# Shaping a minibinder around a tryptophan

A tryptophan, set in a beta strand, is the landmark of the site we are looking at. Around it lie neighbouring strands, loops and a helix near the end of the chain. Our target is a pyridoxamine 5'-phosphate oxidase N-terminal domain-containing protein from the Patescibacteria group.

Here is the target sequence: MSASHVNHKYMKIDVHIEKFILSADSKALATYGKNLNVVPVSSVKVVNGNIWLINYFMDKTLTNILINQSVAFVCWKKMMGYQIKGTAEYKTEGEDFNNAIEWIKEILPERVVKGLVILIPEEIHDIAPAKDTLKEFQASGN

And here is our starting minibinder, with 77 residues and three helices: SKYMNEKEQLKYLEFLAKKAGFDDKKEQRQFGKAMLKVLKFMREENGEDDEEFEENMRKMGAAAAEALAALKEPKEQ

Structure prediction before any mutation:
């Protein structure tokens, strides 16, 4: 019975957004477990509509994901950016993990891959922070 | 200086966390420190000047704070 229902929906990322993710020069992963955490992410790939993020040095991020699988990926280049929210899965074995190992071996062979974070996208938003927040901060600090 | 110094950068990021809904000062400071570390890492990686760095801080900082606030509450989909 429950086999007919999939807990994770496959979301198609617009090809323009996919290209932006691959080309963005600033990328971070935000997580919230017992405490908040934000870390930079350098090795990113889009595979079958999901975002692959390589764990080289994550510690608190992984603890947070175990408590709360909801995560946010933020990427930025110049005047453009995206915030991508979704559900994270973490892999340290299996076909996807082995594929991630081979990927990094080809591009960064001296890097040690500890694991693979797979972000299943659920919401994608343009980043458009208003200048009003800076003005508001300046007024409150004066 | 025309641009924020490090103290001012931390205060601004704490303000962004507060605006996003983090009323606990401990969490505001945690965000400020974590986010500034990310921004400095990205600045070094990308060779950003002061103007680019402050623009990224304003935009990426606000987006990250808003996203974290949403993660703190139980999601409803």
């Amino acid at each position: 019975m429950s086999a007919s229902h999939v807990n994770h929906k496959y979301m198609k990322i617009d090809v323009h957004i996919e290209k932006f993710i691959l080309s963005a020069d600033s990328k971070a992963l935000a997580t919230y477990g017992k405490n908040l955490n934000v870390v930079p992410v350098s090795s990113v790939k889009v595979v079958n509509g999901n975002i692959w993020l390589i764990n080289y040095f994550m510690d608190k991020t992984l603890t947070n994901i175990l408590i709360n699988q909801s995560v946010a990926f933020v990427c930025w280049k110049k005047m453009m950016g995206y915030q991508i929210k979704g559900t994270a899965e973490y892999k340290t074995e299996g076909e996807d993990f082995n594929n991630a190992i081979e990927w990094i071996k080809e591009i960064l062979p001296e890097r040690v891959v500890k694991g693979l974070v797979i972000l299943i996208p659920e919401e994608i938003h343009d980043i458009a922070p208003a200048k009003d927040t800076l003005k508001e901060f300046q007024a409150s600090g004066n | 200086s025309k641009y924020m110094n490090e103290k001012e950068q931390l205060k601004y990021l704490e303000f962004l966390a507060k605006k996003a809904g983090f009323d606990d000062k401990k969490e505001q400071r945690q965000f400020g420190k974590a986010m500034l570390k990310v921004l400095k890492f990205m600045r070094e990686e990308n060779g950003e000047d002061d103007e680019e760095f402050e623009e990224n801080m304003r935009k990426m900082g606000a987006a990250a704070a808003e996203a974290l606030a949403a993660l703190k509450e139980p999601k409803e989909q």

Every structure and every shift in binding we discuss comes from computation, not experiment. Each variant is built on the best design so far and compared with it.

## The strands and the tryptophan patch

We begin by changing binder phenylalanine 41 to tyrosine in helix 2 and alanine 67 to arginine in helix 3. Predicted binding is far weaker, so we keep the starting design. The original residues rest on target Pro40 and Gln83, respectively. Larger, more polar side chains may fit poorly there, but the variant has no reliable pose to inspect.

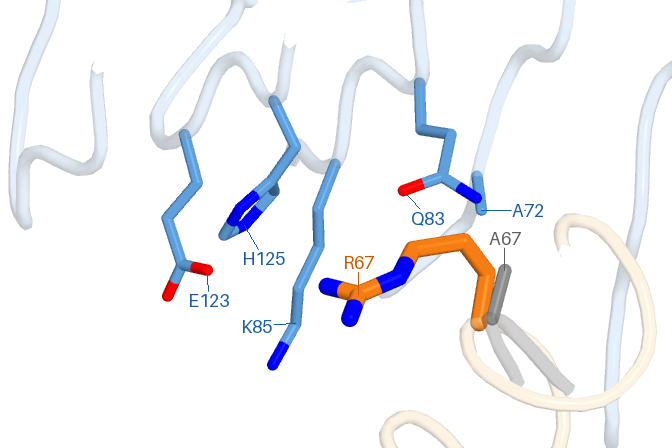
Alanine 67 to arginine, with the old side chain gray, the new one orange, and target residues including Gln83 and Lys85 blue. Dashes in these pictures mark polar contacts in a single prediction; the text counts only contacts that most of the models share.

Next we take tyrosine 12 to phenylalanine in helix 1 and lysine 59 to tyrosine in helix 3. The predicted effect is positive, and both substitutions are carried forward. Binder Phe12 gives up a hydrogen bond to target Thr133 but packs against it, along with Leu134 and Phe137. Binder Tyr59 keeps the lysine's contacts with target Trp76 and Pro129 and adds Met79 and Ala130. A ring plausibly suits this largely nonpolar patch, though either substitution could be responsible.

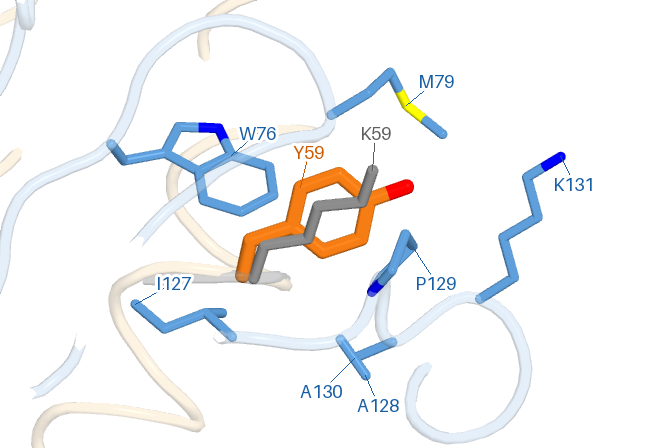
Lysine 59 to tyrosine, beside target Trp76, Met79, Pro129 and Ala130.

Now we change glutamate 27 to arginine in helix 2, together with tyrosine 59 to serine. This variant ranks worse. Binder Arg27 still hydrogen-bonds to target Tyr32 and also reaches the Lys34 backbone, but Ser59 loses target Trp76 and Met79 and only grazes the nearby loop. Losing the ring is a likely cost.

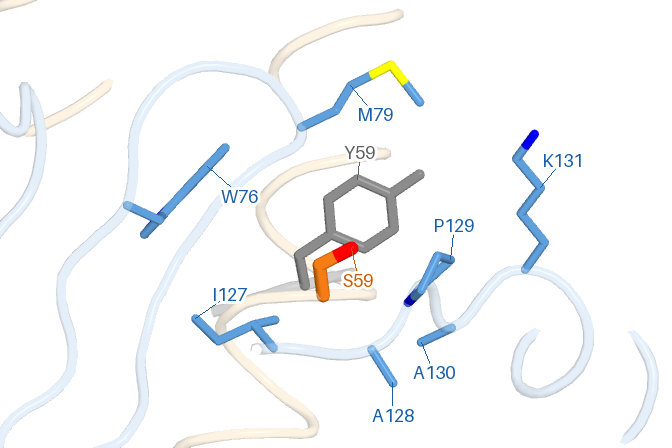
Tyrosine 59 to serine, with target Trp76, Met79 and Ile127 through Lys131.

Changing phenylalanine 31 to proline in helix 2 and leucine 71 to valine in helix 3 has a strongly negative predicted effect. Binder Phe31 normally covers target Leu36, while Leu71 sits on target Ala30, Thr31, Ser70 and Val71. No dependable complex emerges. Proline may disrupt the helix, and valine may be too short.

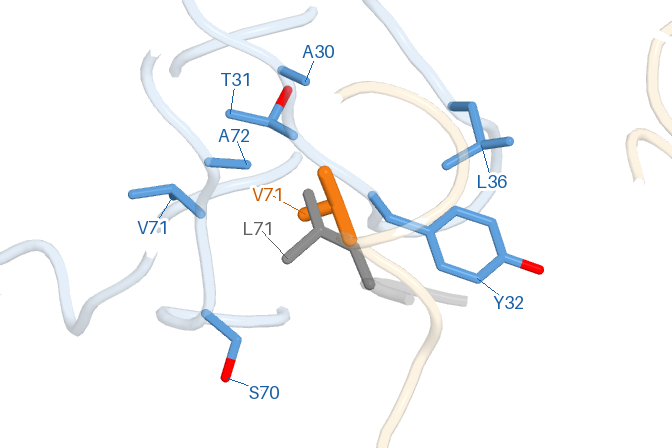
Leucine 71 to valine, facing target Ala30, Thr31, Ser70 and Val71.

What about tyrosine 59 to valine and leucine 71 to alanine? The result is expected to be a much weaker binder. Val59 loses target Met79 and Ala130, and Ala71 retains only its backbone hydrogen bond to target Asn68. Both substitutions strip packing from helix 3, which probably explains the drop.

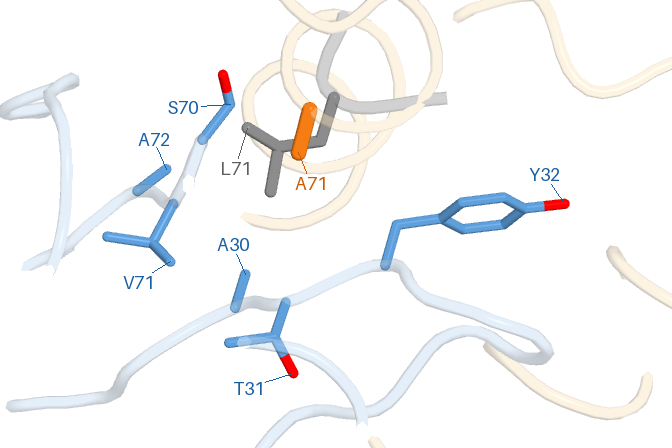
Leucine 71 to alanine, near target Ala30, Thr31, Ser70 and Val71.

## The target's terminal helix and nearby loops

We change methionine 4 to isoleucine in the binder's opening loop and lysine 19 to glutamate in helix 1. Predicted binding is about the same, so neither is kept. Ile4 preserves the contact with target Leu134. Glu19 replaces a salt bridge to target Glu136 with a close like charge. That should be unfavorable, and the contacts don't explain why it is tolerated.

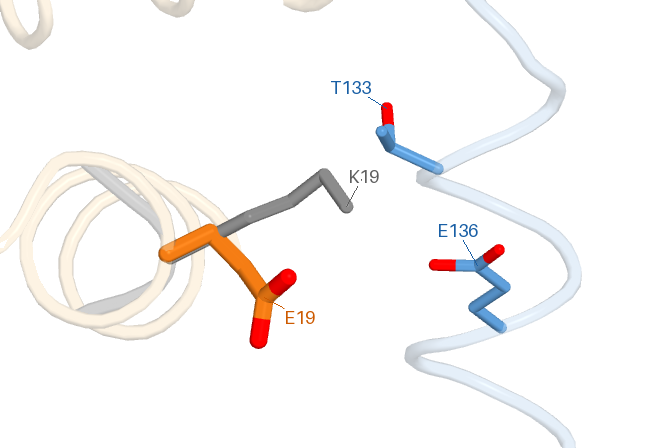
Lysine 19 to glutamate, alongside target Thr133 and Glu136.

In helix 3, glutamate 52 to aspartate and alanine 62 to glutamate leave the ranking essentially level. Asp52 maintains the salt bridge to target Lys78. Glu62 newly touches target Pro129 and hydrogen-bonds to Thr133 and the Ala130 backbone. Those bonds may only repay the cost of taking a charge out of water. We leave this pair behind.

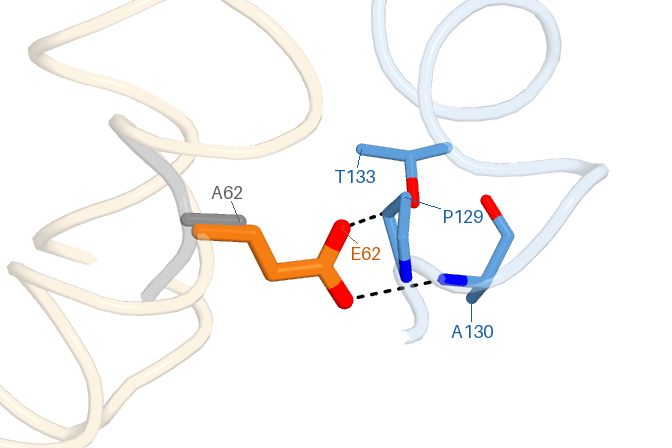
Alanine 62 to glutamate, with target Pro129, Ala130 and Thr133.

On the same helix, we try asparagine 56 to glutamine and arginine 58 to glutamate. The predicted effect is neutral, and the best design so far stands. Gln56 keeps the hydrogen bond to target Trp76 and reaches the Lys78 backbone, while Glu58 bonds to target Thr133 and the Leu134 backbone. Elsewhere, bonds to target Asp25 and Gln83 disappear, perhaps cancelling the gains.

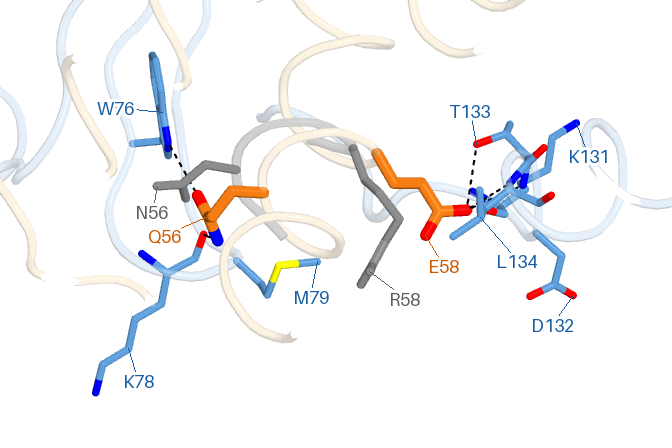
Arginine 58 to glutamate and asparagine 56 to glutamine, with target Trp76, Lys78, Thr133 and Leu134.

## The target surface from Asp25 to Pro40

With glutamate 27 to alanine in helix 2 and lysine 75 to arginine in helix 3, predicted binding is weaker. Ala27 cannot make the glutamate's hydrogen bond to target Tyr32, and neither side chain at position 75 holds a steady contact. The missing bond is a reasonable suspect, although packing on target Ala30 by binder Leu71 also slips away.

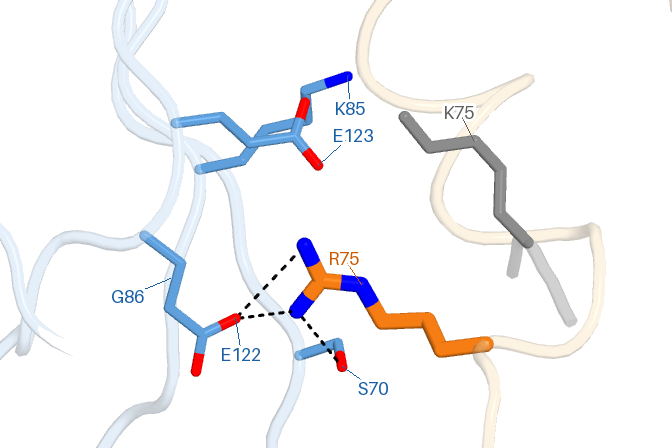
Lysine 75 to arginine, near target Ser70, Lys85, Glu122 and Glu123.

Take instead glutamate 27 to methionine and asparagine 56 to isoleucine. This pair ranks far worse. Met27 lies against target Tyr32 and Leu36, and Ile56 against target Trp76 and Met79, but the hydrogen bonds to both aromatic residues are gone. Tyrosine's hydroxyl and tryptophan's ring NH are polar, and greasy contact may be a poor replacement for a bonding partner.

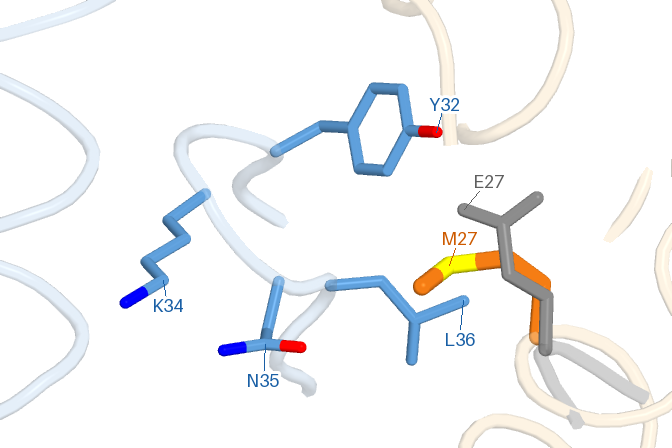
Glutamate 27 to methionine, beside target Tyr32 and Leu36.

We now change phenylalanine 22 to leucine, in the loop after helix 1, and leucine 68 to tyrosine in helix 3. The predicted effect is sharply negative. Beforehand, Phe22 touches target Tyr32 and Leu36, and Leu68 touches target Ala30 and Leu36. The variant cannot be placed with confidence, so crowding by tyrosine is only a guess.

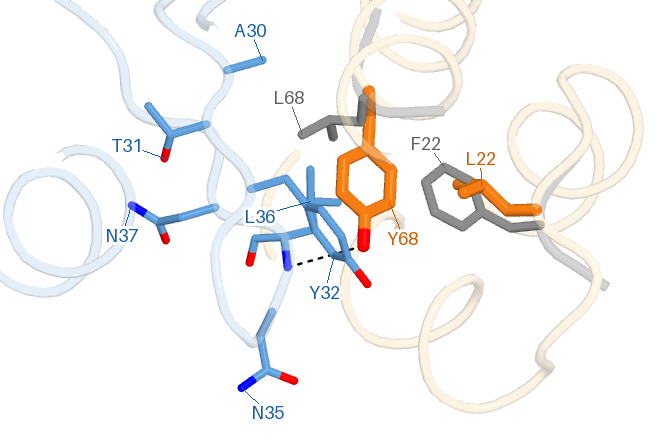
Leucine 68 to tyrosine and phenylalanine 22 to leucine, around target Ala30, Tyr32 and Leu36.

Within helix 3, alanine 64 to valine and leucine 68 to phenylalanine make predicted binding much weaker. Val64 packs on target Val38 and Val74, and Phe68 spreads onto target Thr31, Asn37 and Val38. Meanwhile, binder Phe22 loses target Tyr32 and Leu36. The extra bulk seems to displace existing packing, so touching more need not mean fitting better.

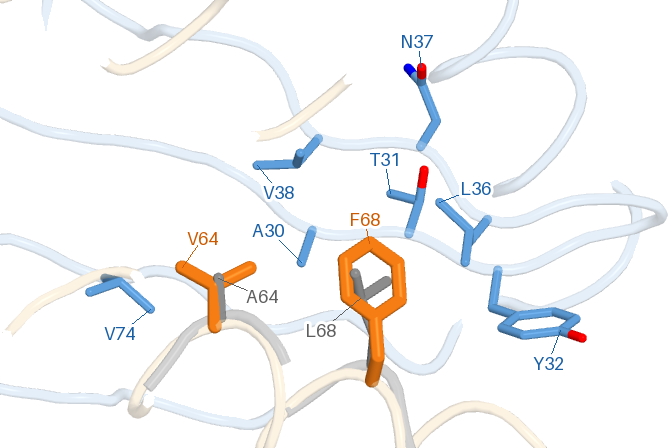
Leucine 68 to phenylalanine and alanine 64 to valine, over target Ala30, Leu36, Val38 and Val74.

In binder helix 2, we change valine 38 to tyrosine and methionine 42 to glutamine. We expect a far weaker binder. The original valine nestles against target Val38, Val39 and Pro40. Tyrosine keeps only Pro40 of these, reaching instead to Ala28 and the Lys27 backbone. Gln42 stays on target Ser26 and bonds to the Asp25 backbone. The new hydrogen bonds apparently cannot replace compact nonpolar packing.

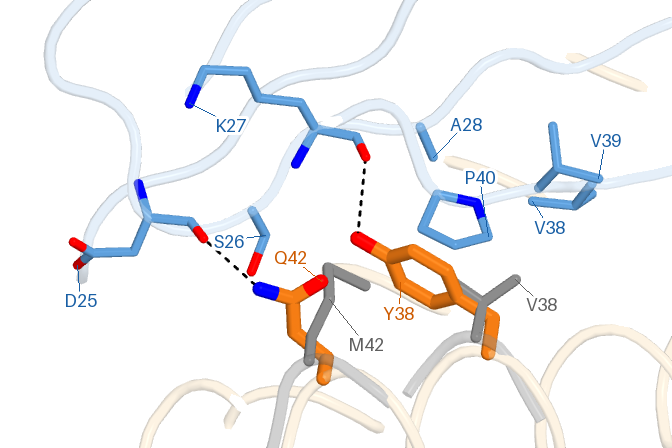
Binder valine 38 to tyrosine and methionine 42 to glutamine, with target Asp25 through Ala28 and Val38 through Pro40.

## Along the binder's first and third helices

Phenylalanine 15 to threonine in helix 1, paired with lysine 72 to valine in helix 3, ranks worse. The phenylalanine covers target Glu136 and Phe137, whereas threonine merely brushes Phe137. Val72 still meets target Tyr32. Contacts shift elsewhere too, so we cannot single out the missing ring.

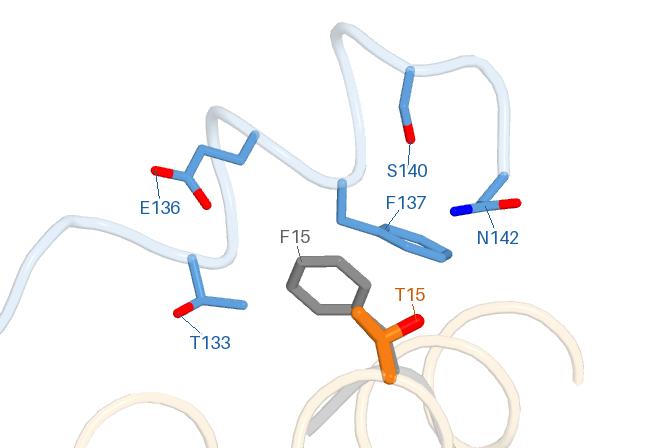
Phenylalanine 15 to threonine, opposite target Glu136 and Phe137.

Next come methionine 60 to glycine and proline 74 to glutamate, both in helix 3. Predicted binding is stronger, and this becomes the best design so far. Gly60 gives up packing on target Ser26 and Val74 and scarcely reaches Trp76, while neighbouring Tyr59 gains contact with target Met80 and hydrogen bonds to the Met79 and Gly81 backbones. Glu74 forms a salt bridge with target Lys85, where proline has no lasting contact. Removing bulk may let the tyrosine settle, and replacing proline may steady the helix, but we cannot separate the contributions.

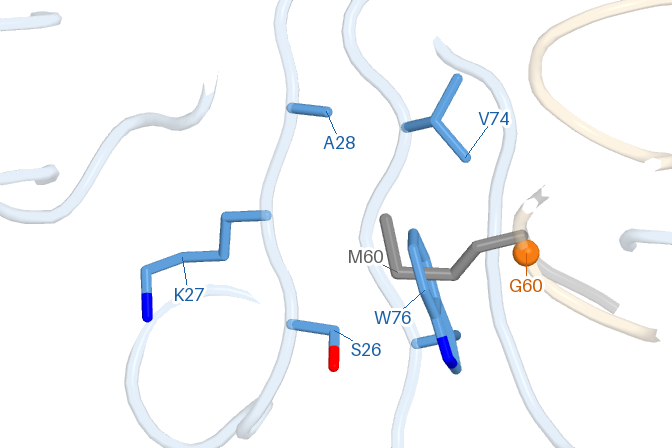
Methionine 60 to glycine, next to target Ser26, Val74 and Trp76.

From that design, we change phenylalanine 15 to glycine and alanine 67 to glycine. Predicted binding hardly moves, and we keep neither. Gly15 loses target Glu136 and Phe137, while position 67 only skims the strands before and after. Binder Arg58 picks up target Phe137, perhaps compensating. In this setting, the ring at position 15 appears dispensable.

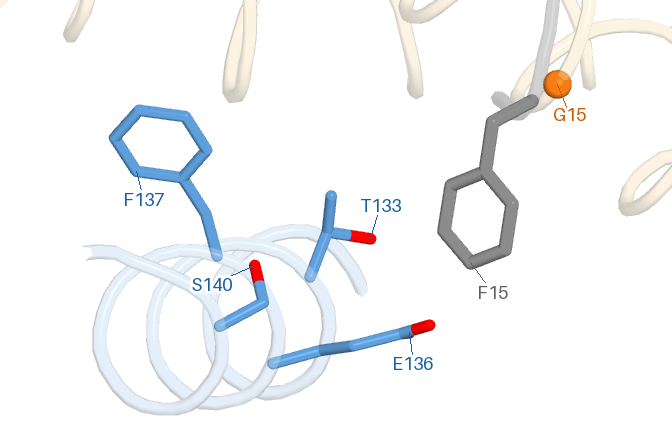
Phenylalanine 15 to glycine, with target Thr133, Glu136 and Phe137.

Changing lysine 19 to asparagine in helix 1 and leucine 39 to valine in helix 2 gives a variant that ranks far worse. Lys19 normally pairs with target Glu136, and Leu39 just grazes target Trp76. No trustworthy pose remains to explain the result. Since glutamate at position 19 is tolerated in an earlier variant, the salt bridge alone is an unlikely answer, and valine may unsettle the binder's own fold.

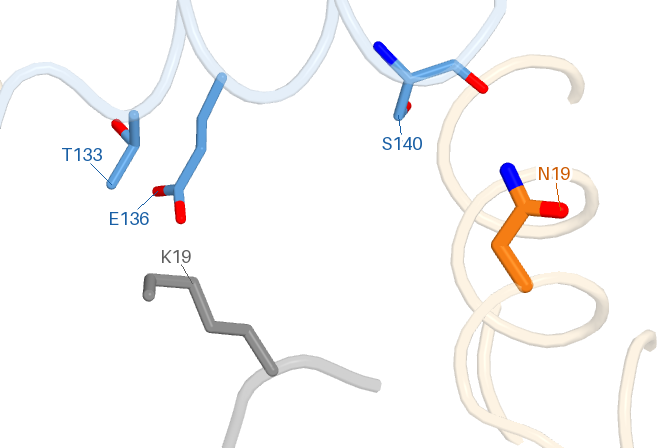
Lysine 19 to asparagine, with the variant laid onto the earlier design's pose near target Thr133, Glu136 and Ser140.

## The whole interface

The best design overall combines tyrosine 12 to phenylalanine, lysine 59 to tyrosine, methionine 60 to glycine and proline 74 to glutamate. It ranks far better than the start, and its interface is predicted with confidence.

Here is its sequence: SKYMNEKEQLKFLEFLAKKAGFDDKKEQRQFGKAMLKVLKFMREENGEDDEEFEENMRYGGAAAAEALAALKEEKEQ

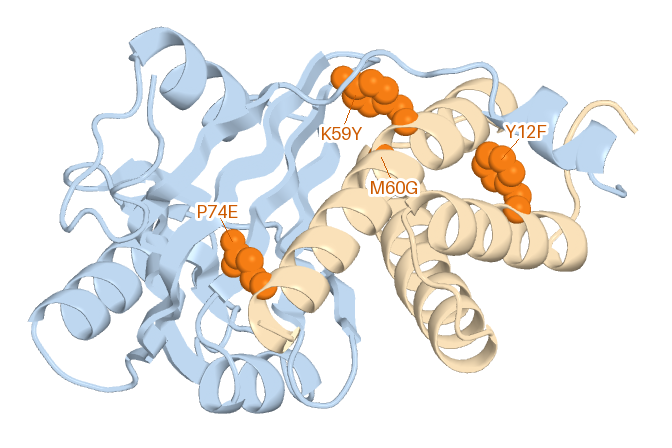
The final complex, with the target pale blue, the binder pale orange and side chains that differ from the start as orange spheres.

So what does this target want? Our substitutions all come in pairs, so lessons about single positions are inferences. The predictions favor tyrosine at binder position 59, with its ring on target Trp76 and Met79, hydrogen bonds to nearby backbone, and glycine beside it. They favor polar partners at positions 27 and 56 for target Tyr32 and Trp76, and they support glutamate at 74 facing target Lys85 and phenylalanine at 12 against the terminal helix.

Across the strands, the predictions favor closely fitted aliphatic side chains: valine at binder position 38 and leucine at 68 and 71. They argue against aromatic bulk at 38 or 68, smaller residues at 59 or 71, proline within helix 2, and trading the hydrogen bonds at 27 and 56 for nonpolar contact.